# A minibinder for a DUF4130 domain-containing protein from a Candidatus Woesearchaeota archaeon

Target sequence: MLIDRHKDFDPQLLAELSRQSEAEIKSCTTKEARKYYNMRRAVGNCLHKAKSFTRFQINKRGILSASIEPEHRIEDLLVRWFYNRFPMYSIVIESKRGCFVCEKGRIWKDKRKMDVVIASLERKKKKDSILSELSNDENLWNEFYDSQYIEKRRNLKLFLKNVPKKFHHWDGMDKERNYLGNRSLLEF

Starting minibinder sequence: NPLTIEELAQRALFKFYPDVAGYDATVTNVSKDGDEYFVSAEITDPDGDEYEMFKWVTEDELAAMA

The predicted pose of the binder on its target:
């Protein structure tokens, strides 16, 4: 249920709606039905924008990290969505609400700041995988590029269609012609 | 006695995350999210570190915990 992620969500709204007929709710004839629809729409738009405009830094241990300020509580959904696209990476997204992490399909909100969480994940990755071979920066870059390039080729056309032209000159978007816009994330 | 949705969600959490089974774990939210249930739980690990864990589970996965 998306509306419980709205910054102004009040459980009493659902209680009021439960007392209304299905026809009243579907026709949006009540204040509560209109508020519910508007709140659900606002959360969906917040999440859609975050999917489109989040910019990651990547380190040599395969950790994607970003700081964002979404209006609504969507960071857990966002981390899940990015992990589904990039399952070989750990995803770390920090906001005012906390540090949201996905590693190996496990999703949590950590109380520590992003820099501390990233350092902890790097130590774990080093310990777990005897990793001088797998921490080869060339192999990591190639895997990241191949993953983004295959999915990005399809999704980049949709991404460019949905980004207003005023945003096409954002840092990293100037390289979108060769489908390497996300390579600017890798240069950080 | 049938289990509550919170009890089913707690079982599902530990089935999918067996390494946190036996931690101090409390399900704090279960809500329907499209075709899935969103489960959140507060976890205290053996070192005393506290964090919030999230899992999306299907209705069938919850029912299997009965």
């Amino acid at each position: 249920m998306l509306i419980d992620r709205h910054k102004d969500f009040d459980p009493q709204l659902l209680a009021e709606l439960s007392r209304q007929s299905e026809a009243e709710i579907k026709s949006c004839t009540t204040k509560e039905a209109r508020k519910y629809y508007n709140m659900r729409r606002a959360v969906g738009n917040c999440l859609h924008k975050a999917k489109s405009f989040t910019r990651f830094q990547i380190n040599k241990r395969g950790i994607l990290s970003a700081s964002i300020e979404p209006e609504h509580r969507i960071e857990d959904l966002l981390v899940r969505w990015f992990y589904n696209r990039f399952p070989m990476y750990s995803i770390v997204i920090e906001s005012k609400r906390g540090c949201f992490v996905c590693e190996k399909g496990r999703i949590w909100k950590d109380k520590r700041k992003m820099d501390v969480v990233i350092a902890s994940l790097e130590r774990k990755k080093k310990k777990d995988s005897i990793l001088s071979e797998l921490s080869n920066d060339e192999n990591l870059w190639n895997e990241f590029y191949d993953s983004q390039y295959i999915e990005k080729r399809r999704n980049l056309k949709l991404f460019l269609k949905n980004v207003p032209k005023k945003f096409h000159h954002w840092d990293g978007m100037d390289k979108e012609r060769n489908y390497l816009g996300n390579r600017s994330l890798l240069e950080f | 006695n049938p289990l509550t949705i919170e009890e089913l969600a707690q079982r599902a959490l530990f089935k999918f995350y067996p390494d946190v089974a036996g931690y101090d774990a409390t399900v704090t939210n279960v809500s329907k999210d499209g075709d899935e249930y969103f489960v959140s739980a507060e976890i205290t690990d053996p070192d005393g570190d506290e964090y919030e864990m999230f899992k999306w589970v299907t209705e069938d996965e919850l029912a299997a915990m009965a």

All structures here were computed, as was every gain, loss or tie in binding; none was measured.

## The binder's first strand and the loop before it

The first step put phenylalanine in place of the binder's Ser31, and predicted binding was far weaker. In the parent, the design being mutated, this first-strand serine only grazed the target's Asp4. The variant could not be placed on the target with confidence. A large ring may not have fitted where a small polar side chain had sat, so the starting design remained the parent.

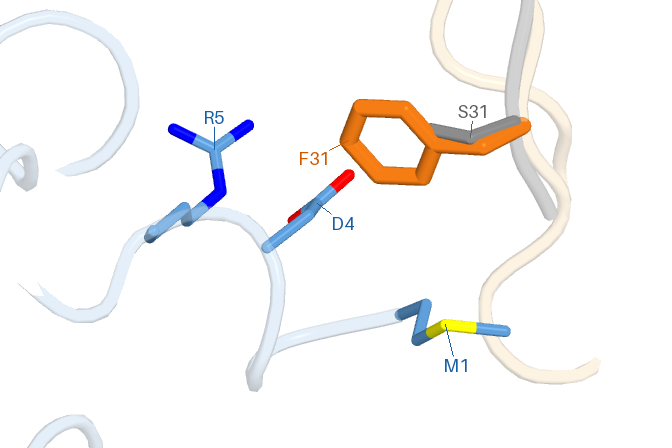
Phenylalanine in place of Ser31, overlaid on the parent's pose near the target's Met1, Asp4 and Arg5, with the old side chain gray, the new one orange and target residues blue. These views use one predicted model apiece and draw its polar contacts as dashes; the text goes by what most predictions agree on, which may be fewer bonds.

With arginine in place of the binder's Lys32, predicted binding was about the same. The lysine had formed a backbone-to-backbone hydrogen bond with the target's Met1, whereas the arginine just brushed that residue. The swap preserved a long, positively charged side chain, and the missing bond had no evident cost. The mutation was not kept.

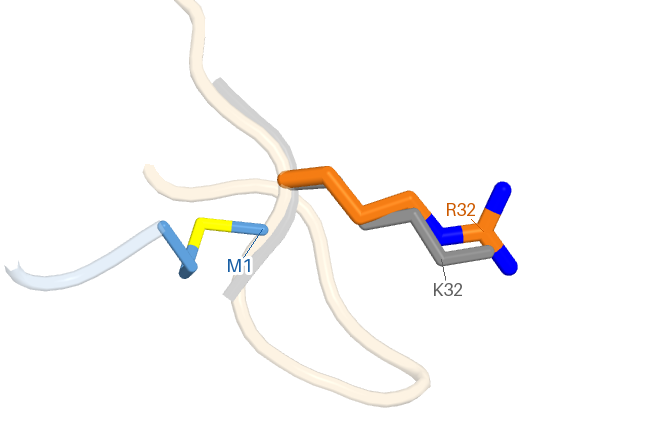
Arginine in place of Lys32, with the target's Met1.

Glutamate in place of Tyr17, in a binder loop, also left predicted binding essentially unchanged. The tyrosine had lain against the target's Arg106 and hydrogen-bonded to the backbone of its Gly105. Glutamate retained only a light touch on Arg106. A negative charge near that arginine may have made up for the lost ring, although no salt bridge appeared. Tyr17 stayed.

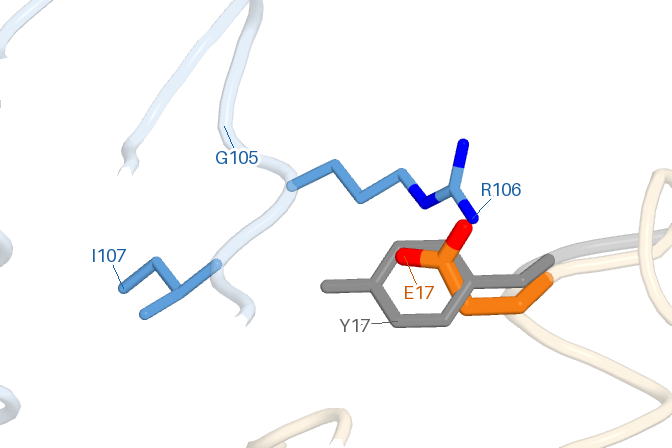
Glutamate in place of Tyr17, beside the target's Gly105, Arg106 and Ile107.

## The third strand and its neighboring loop

Isoleucine in place of Tyr51, on the binder's third strand, made a much poorer predicted binder and was discarded. The tyrosine had rested against the target's Trp108. Isoleucine lost that contact and scarcely reached the target's Lys109, and the salt bridge from the binder's Glu50 to the target's Lys111 disappeared too. A short, branched side chain probably could not replace the broad face that a ring offers to tryptophan.

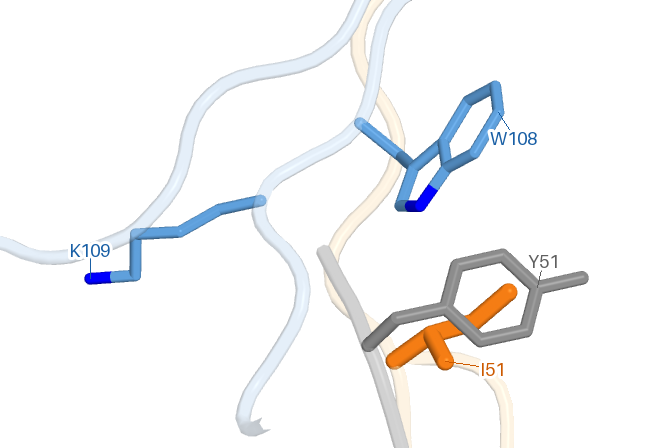
Isoleucine in place of Tyr51, with the target's Trp108 and Lys109.

The variant with aspartate in place of the binder's Glu52 underperformed in silico and was set aside. Glutamate had held the target's Lys109 through both a backbone hydrogen bond and a salt bridge. Aspartate, one carbon shorter, kept both and also packed against the lysine, so the contacts did not explain the decline.

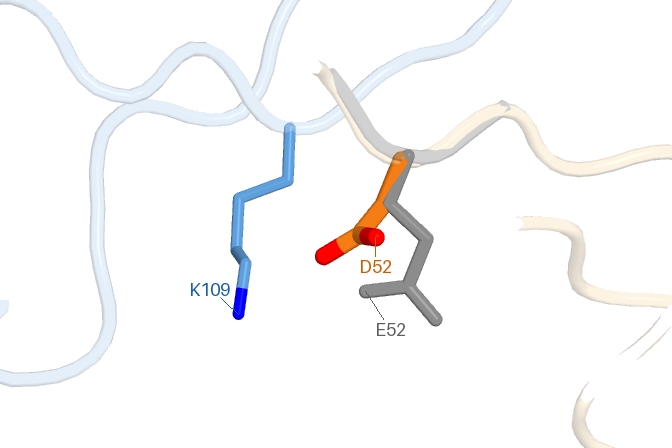
Aspartate in place of Glu52, next to the target's Lys109.

The next step combined proline in place of the binder's Tyr17 with phenylalanine in place of its Tyr51, and the result was expected to be a far weaker binder. Phenylalanine still lay against the target's Trp108. Proline, however, had no lasting contact with the target, giving up the tyrosine's interactions with Gly105 and Arg106. Proline also restricts the backbone and could have reshaped the loop, but this step alone could not separate the two mutations. Neither was kept.

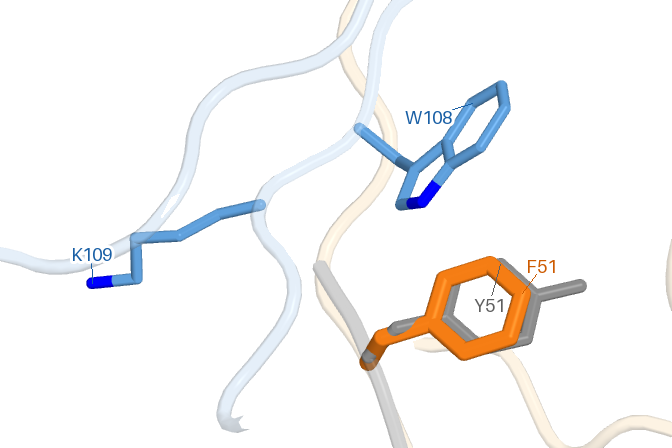
Phenylalanine in place of Tyr51, one of the paired mutations, with the target's Trp108 and Lys109.

On its own, phenylalanine in place of Tyr51 performed on a par with the parent in silico. The ring stayed against the target's Trp108, although the binder's Met53 lost its contact with the target's Arg106. Position 51 thus appeared to need the aromatic ring more than the hydroxyl. This also implicated the proline, alone or in combination, in the previous step's decline. The parent retained its tyrosine.

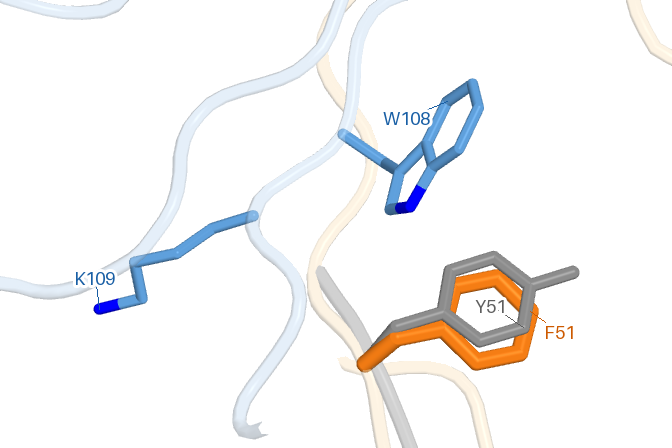
Phenylalanine in place of Tyr51 as a single mutation, beside the target's Trp108 and Lys109.

Leucine in place of the binder's Met53 gave stronger predicted binding. Both side chains packed against the target's Arg106, so no new contact accounted for the gain. The aliphatic stem of an arginine can support a nonpolar neighbor, and leucine, being less flexible than methionine, may have settled there at a lower cost. The Leu53 variant became the parent.

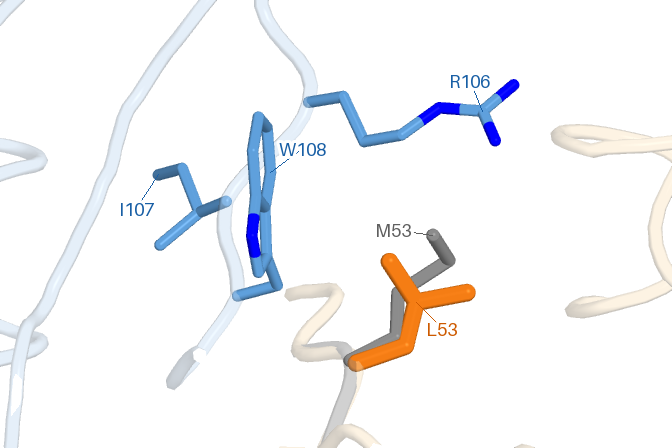
Leucine in place of Met53, with the target's Arg106, Ile107 and Trp108.

## Across the binder's sheet

Glutamate in place of the binder's Phe38, together with valine in place of its Glu50, weakened predicted binding sharply. In the parent, Phe38 on the second strand had leaned on the target's Asp76, while Glu50 had packed against the target's Lys111 and formed a salt bridge with it. No reliable binding mode emerged for the variant. One mutation brought a negative charge close to an aspartate and the other removed a charge pair, so either could have been responsible. Both were dropped.

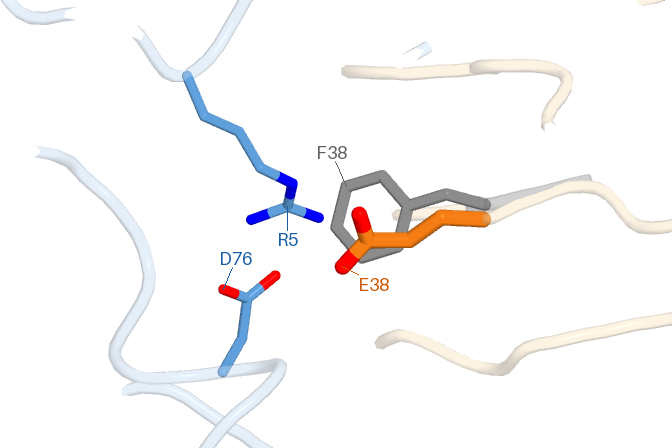
Glutamate in place of Phe38, superimposed on the parent's pose near the target's Arg5 and Asp76.

Methionine in place of Asp33, on the binder's first strand, produced a far poorer predicted binder, which was not pursued. The aspartate had sat against the target's Met1, and the variant's position on the target was uncertain. Pairing two methionines might seem favorable, but the short, charged side chain may have mattered for the local shape of the binder. The lone contact did not settle the cause.

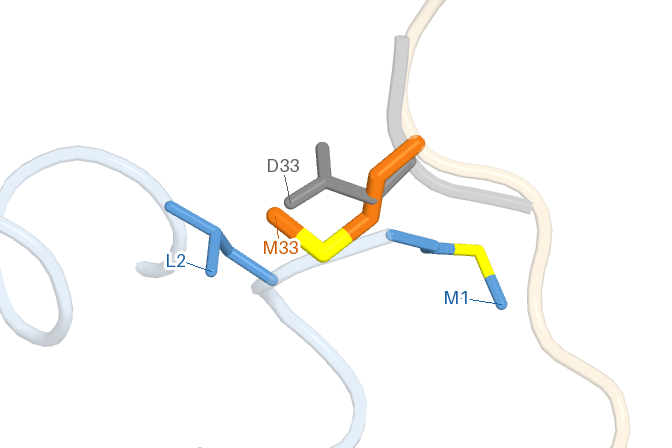
Methionine in place of Asp33, overlaid on the parent's pose with the target's Met1 and Leu2.

With glutamate in place of the binder's Tyr51, the design underperformed badly in silico, and the parent stood. The ring that had covered the target's Trp108 was gone, and no convincing complex was modelled. A carboxylate is a poor substitute for a flat, largely nonpolar surface. Taken with the isoleucine and phenylalanine variants, this suggested a preference for an aromatic side chain here.

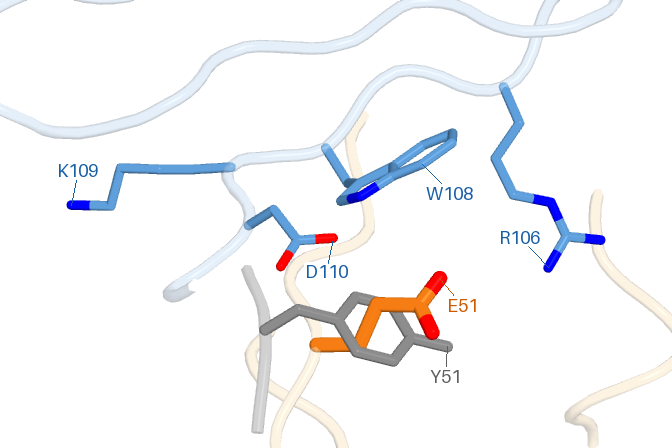
Glutamate in place of Tyr51, set on the parent's pose among the target's Arg106, Trp108, Lys109 and Asp110.

## The loop facing the target's Arg106

Predicted binding was much weaker with arginine in place of the binder's Tyr17. In the current parent the tyrosine packed against the target's Arg106, but the variant had no well-defined position on the target. Repulsion between the two positive side chains was a plausible cause, especially as glutamate had been tolerated here in the starting design. The mutation was discarded.

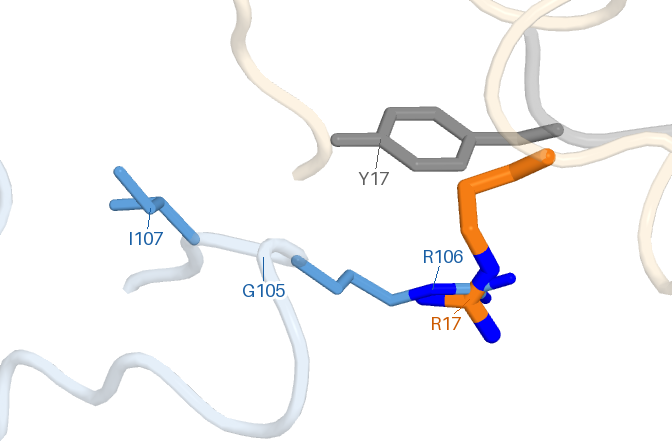
Arginine in place of Tyr17, overlaid on the parent's pose near the target's Gly105, Arg106 and Ile107.

Lysine in place of the same Tyr17 was likewise expected to be a far weaker binder and was not kept. Again the ring against the target's Arg106 was removed, and the modelled complex was unreliable. Since two differently shaped cations fared alike, their shared charge seemed the likelier problem.

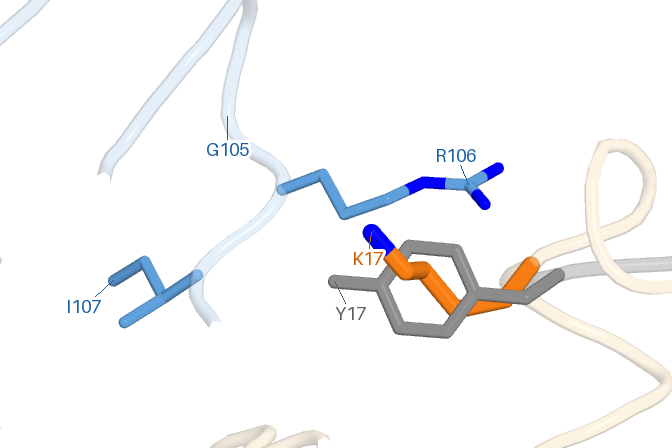
Lysine in place of Tyr17, superimposed on the parent's pose with the target's Gly105, Arg106 and Ile107.

Leucine in place of Val20, further along the binder's loop, outperformed the parent in silico. Valine and leucine each made only glancing contact with the target's Arg106, leaving the gain unexplained by the interface. The slightly larger side chain may have filled space within the binder and steadied the loop. This variant, carrying Leu20 and Leu53, became the parent.

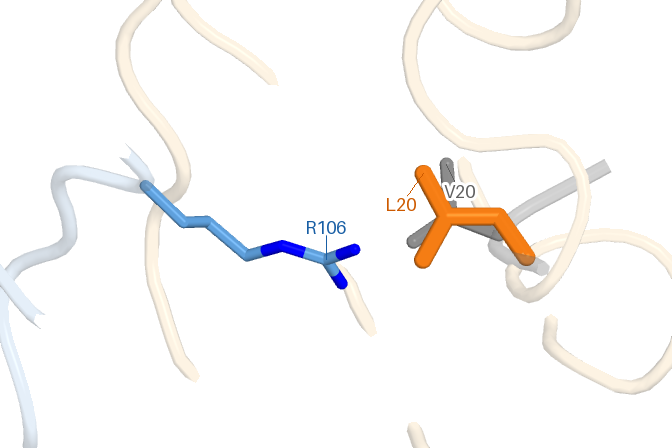
Leucine in place of Val20, near the target's Arg106.

## The first and second strands

Arginine in place of the binder's Lys32, paired with aspartate in place of its Glu42, made no appreciable difference to predicted binding. This time the arginine preserved the backbone hydrogen bond to the target's Met1, a bond that needs no particular side chain. Position 42, on the second strand, had no persistent target contact as either acid. Both mutations conserved charge, and neither was carried forward.

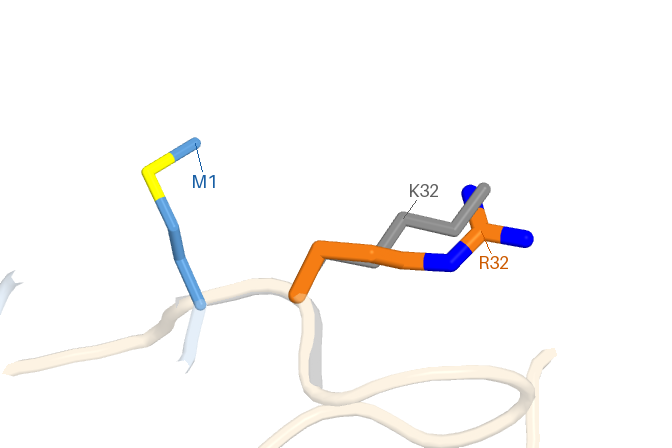
Arginine in place of Lys32, one of the paired mutations, with the target's Met1.

Valine in place of the binder's Ala25 and valine in place of its Phe38 together made a better predicted binder. Position 25, on the first strand, stayed out of steady contact with the target. At position 38, the ring's packing on the target's Asp76 gave way to light contacts with its Leu2, Arg5 and Asp76. Elsewhere, the binder's Asn29 and Ser31 gained hydrogen bonds to the target's Asp4, and the binder's Asp33 came to rest against the target's Leu2.

Removing the bulky ring may have let the first strand approach the target's N-terminus more closely, while valine at 25, a residue well suited to strands, may have firmed up the sheet. Neither mutation was tested alone, so the credit belonged to the pair. Both passed into the new parent.

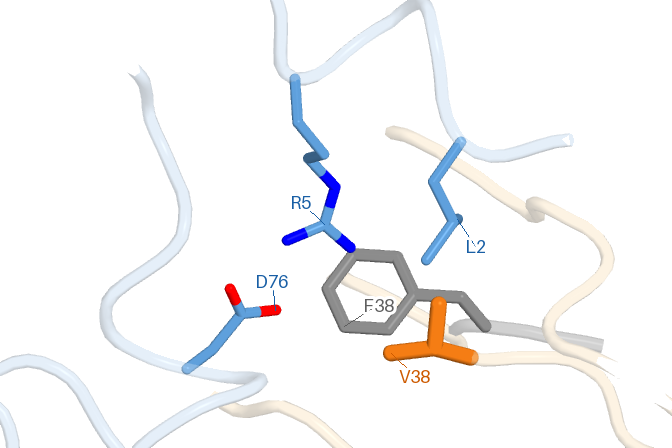
Valine in place of Phe38, with the target's Leu2, Arg5 and Asp76.

## The third strand against the target's strand and helix

Aspartate in place of the binder's Glu52, applied to this parent, left predicted binding about level. Both acids made the same backbone hydrogen bond, packing contact and salt bridge with the target's Lys109. The same mutation had been unfavorable in the starting design, so its effect seemed to depend on the surrounding sequence in a way the contacts did not reveal. Glu52 was retained.

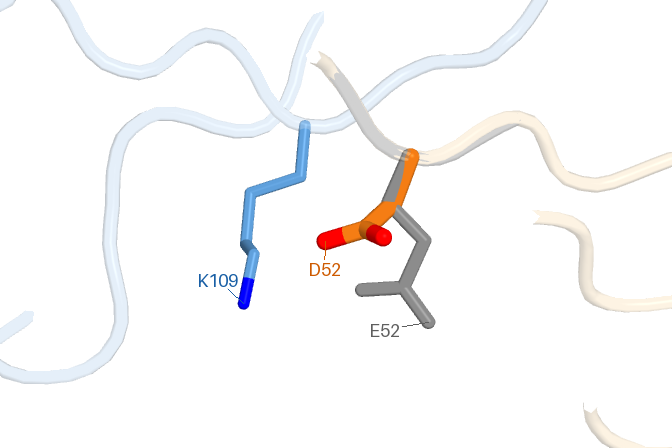
Aspartate in place of Glu52, beside the target's Lys109.

Lysine in place of the binder's Trp56 was expected to bind far more weakly. The tryptophan had spread across the target's helical residues Asp76, Leu77 and Arg80 and its strand residue Ile107. With lysine, no trustworthy arrangement of the two proteins was found. A slender, charged chain probably could not cover the leucine and isoleucine as the indole had, and it may also have been repelled by Arg80. The parent was unchanged.

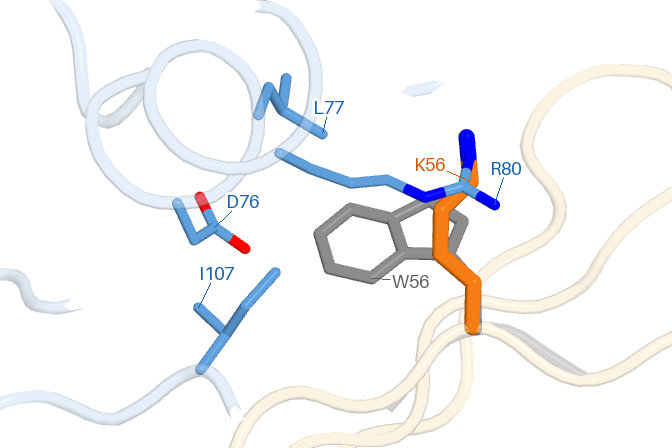
Lysine in place of Trp56, overlaid on the parent's pose among the target's Asp76, Leu77, Arg80 and Ile107.

## The resulting interface

The best design carried leucine in place of Val20 and Met53, and valine in place of Ala25 and Phe38. Its predicted binding was far stronger than that of the starting design, and its interface was modelled with confidence.

Final minibinder sequence: NPLTIEELAQRALFKFYPDLAGYDVTVTNVSKDGDEYVVSAEITDPDGDEYELFKWVTEDELAAMA

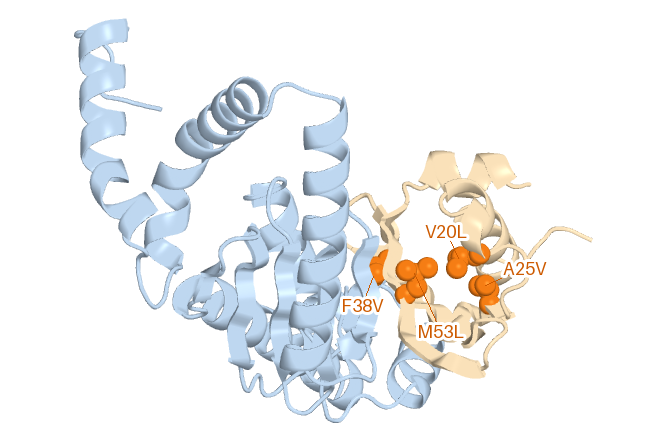
The whole final complex, with the target pale blue, the binder pale orange and side chains that differ from the start shown as orange spheres.

## What the predictions favored

The predictions favored a binder strand paired with the target's strand, through backbone hydrogen bonds from the binder's Glu52 and Phe54 to the target's Lys109 and Ile107, respectively. Aromatic side chains along it carried much of the packing. The binder's position 51 suited tyrosine or phenylalanine against the target's Trp108, and its Trp56 covered the target's Asp76, Leu77, Arg80 and Ile107. The binder's Phe54, never mutated, touched the target's Asp76, Phe100, Ile107, Trp108 and Lys109.

Acidic residues matched the target's positive charges: the binder's Asp19, Glu36, Glu50 and Glu52 formed salt bridges with the target's Arg106, Arg80, Lys111 and Lys109, respectively, although only Glu52 was varied alone. Near the target's Arg106, the predictions preferred leucine at binder positions 20 and 53 and accepted tyrosine or glutamate at 17. At the target's N-terminus, they favored the binder's small polar Asn29 and Ser31 facing Asp4 and its Asp33 against Leu2, an arrangement that appeared with valines at binder positions 25 and 38.

On the binder, the predictions argued against a positive charge at 17, loss of the ring at 51, lysine at 56, and large nonpolar side chains at 31 or 33. Proline at 17, and glutamate at 38 combined with valine at 50, were also best avoided, though that evidence came only from double mutants.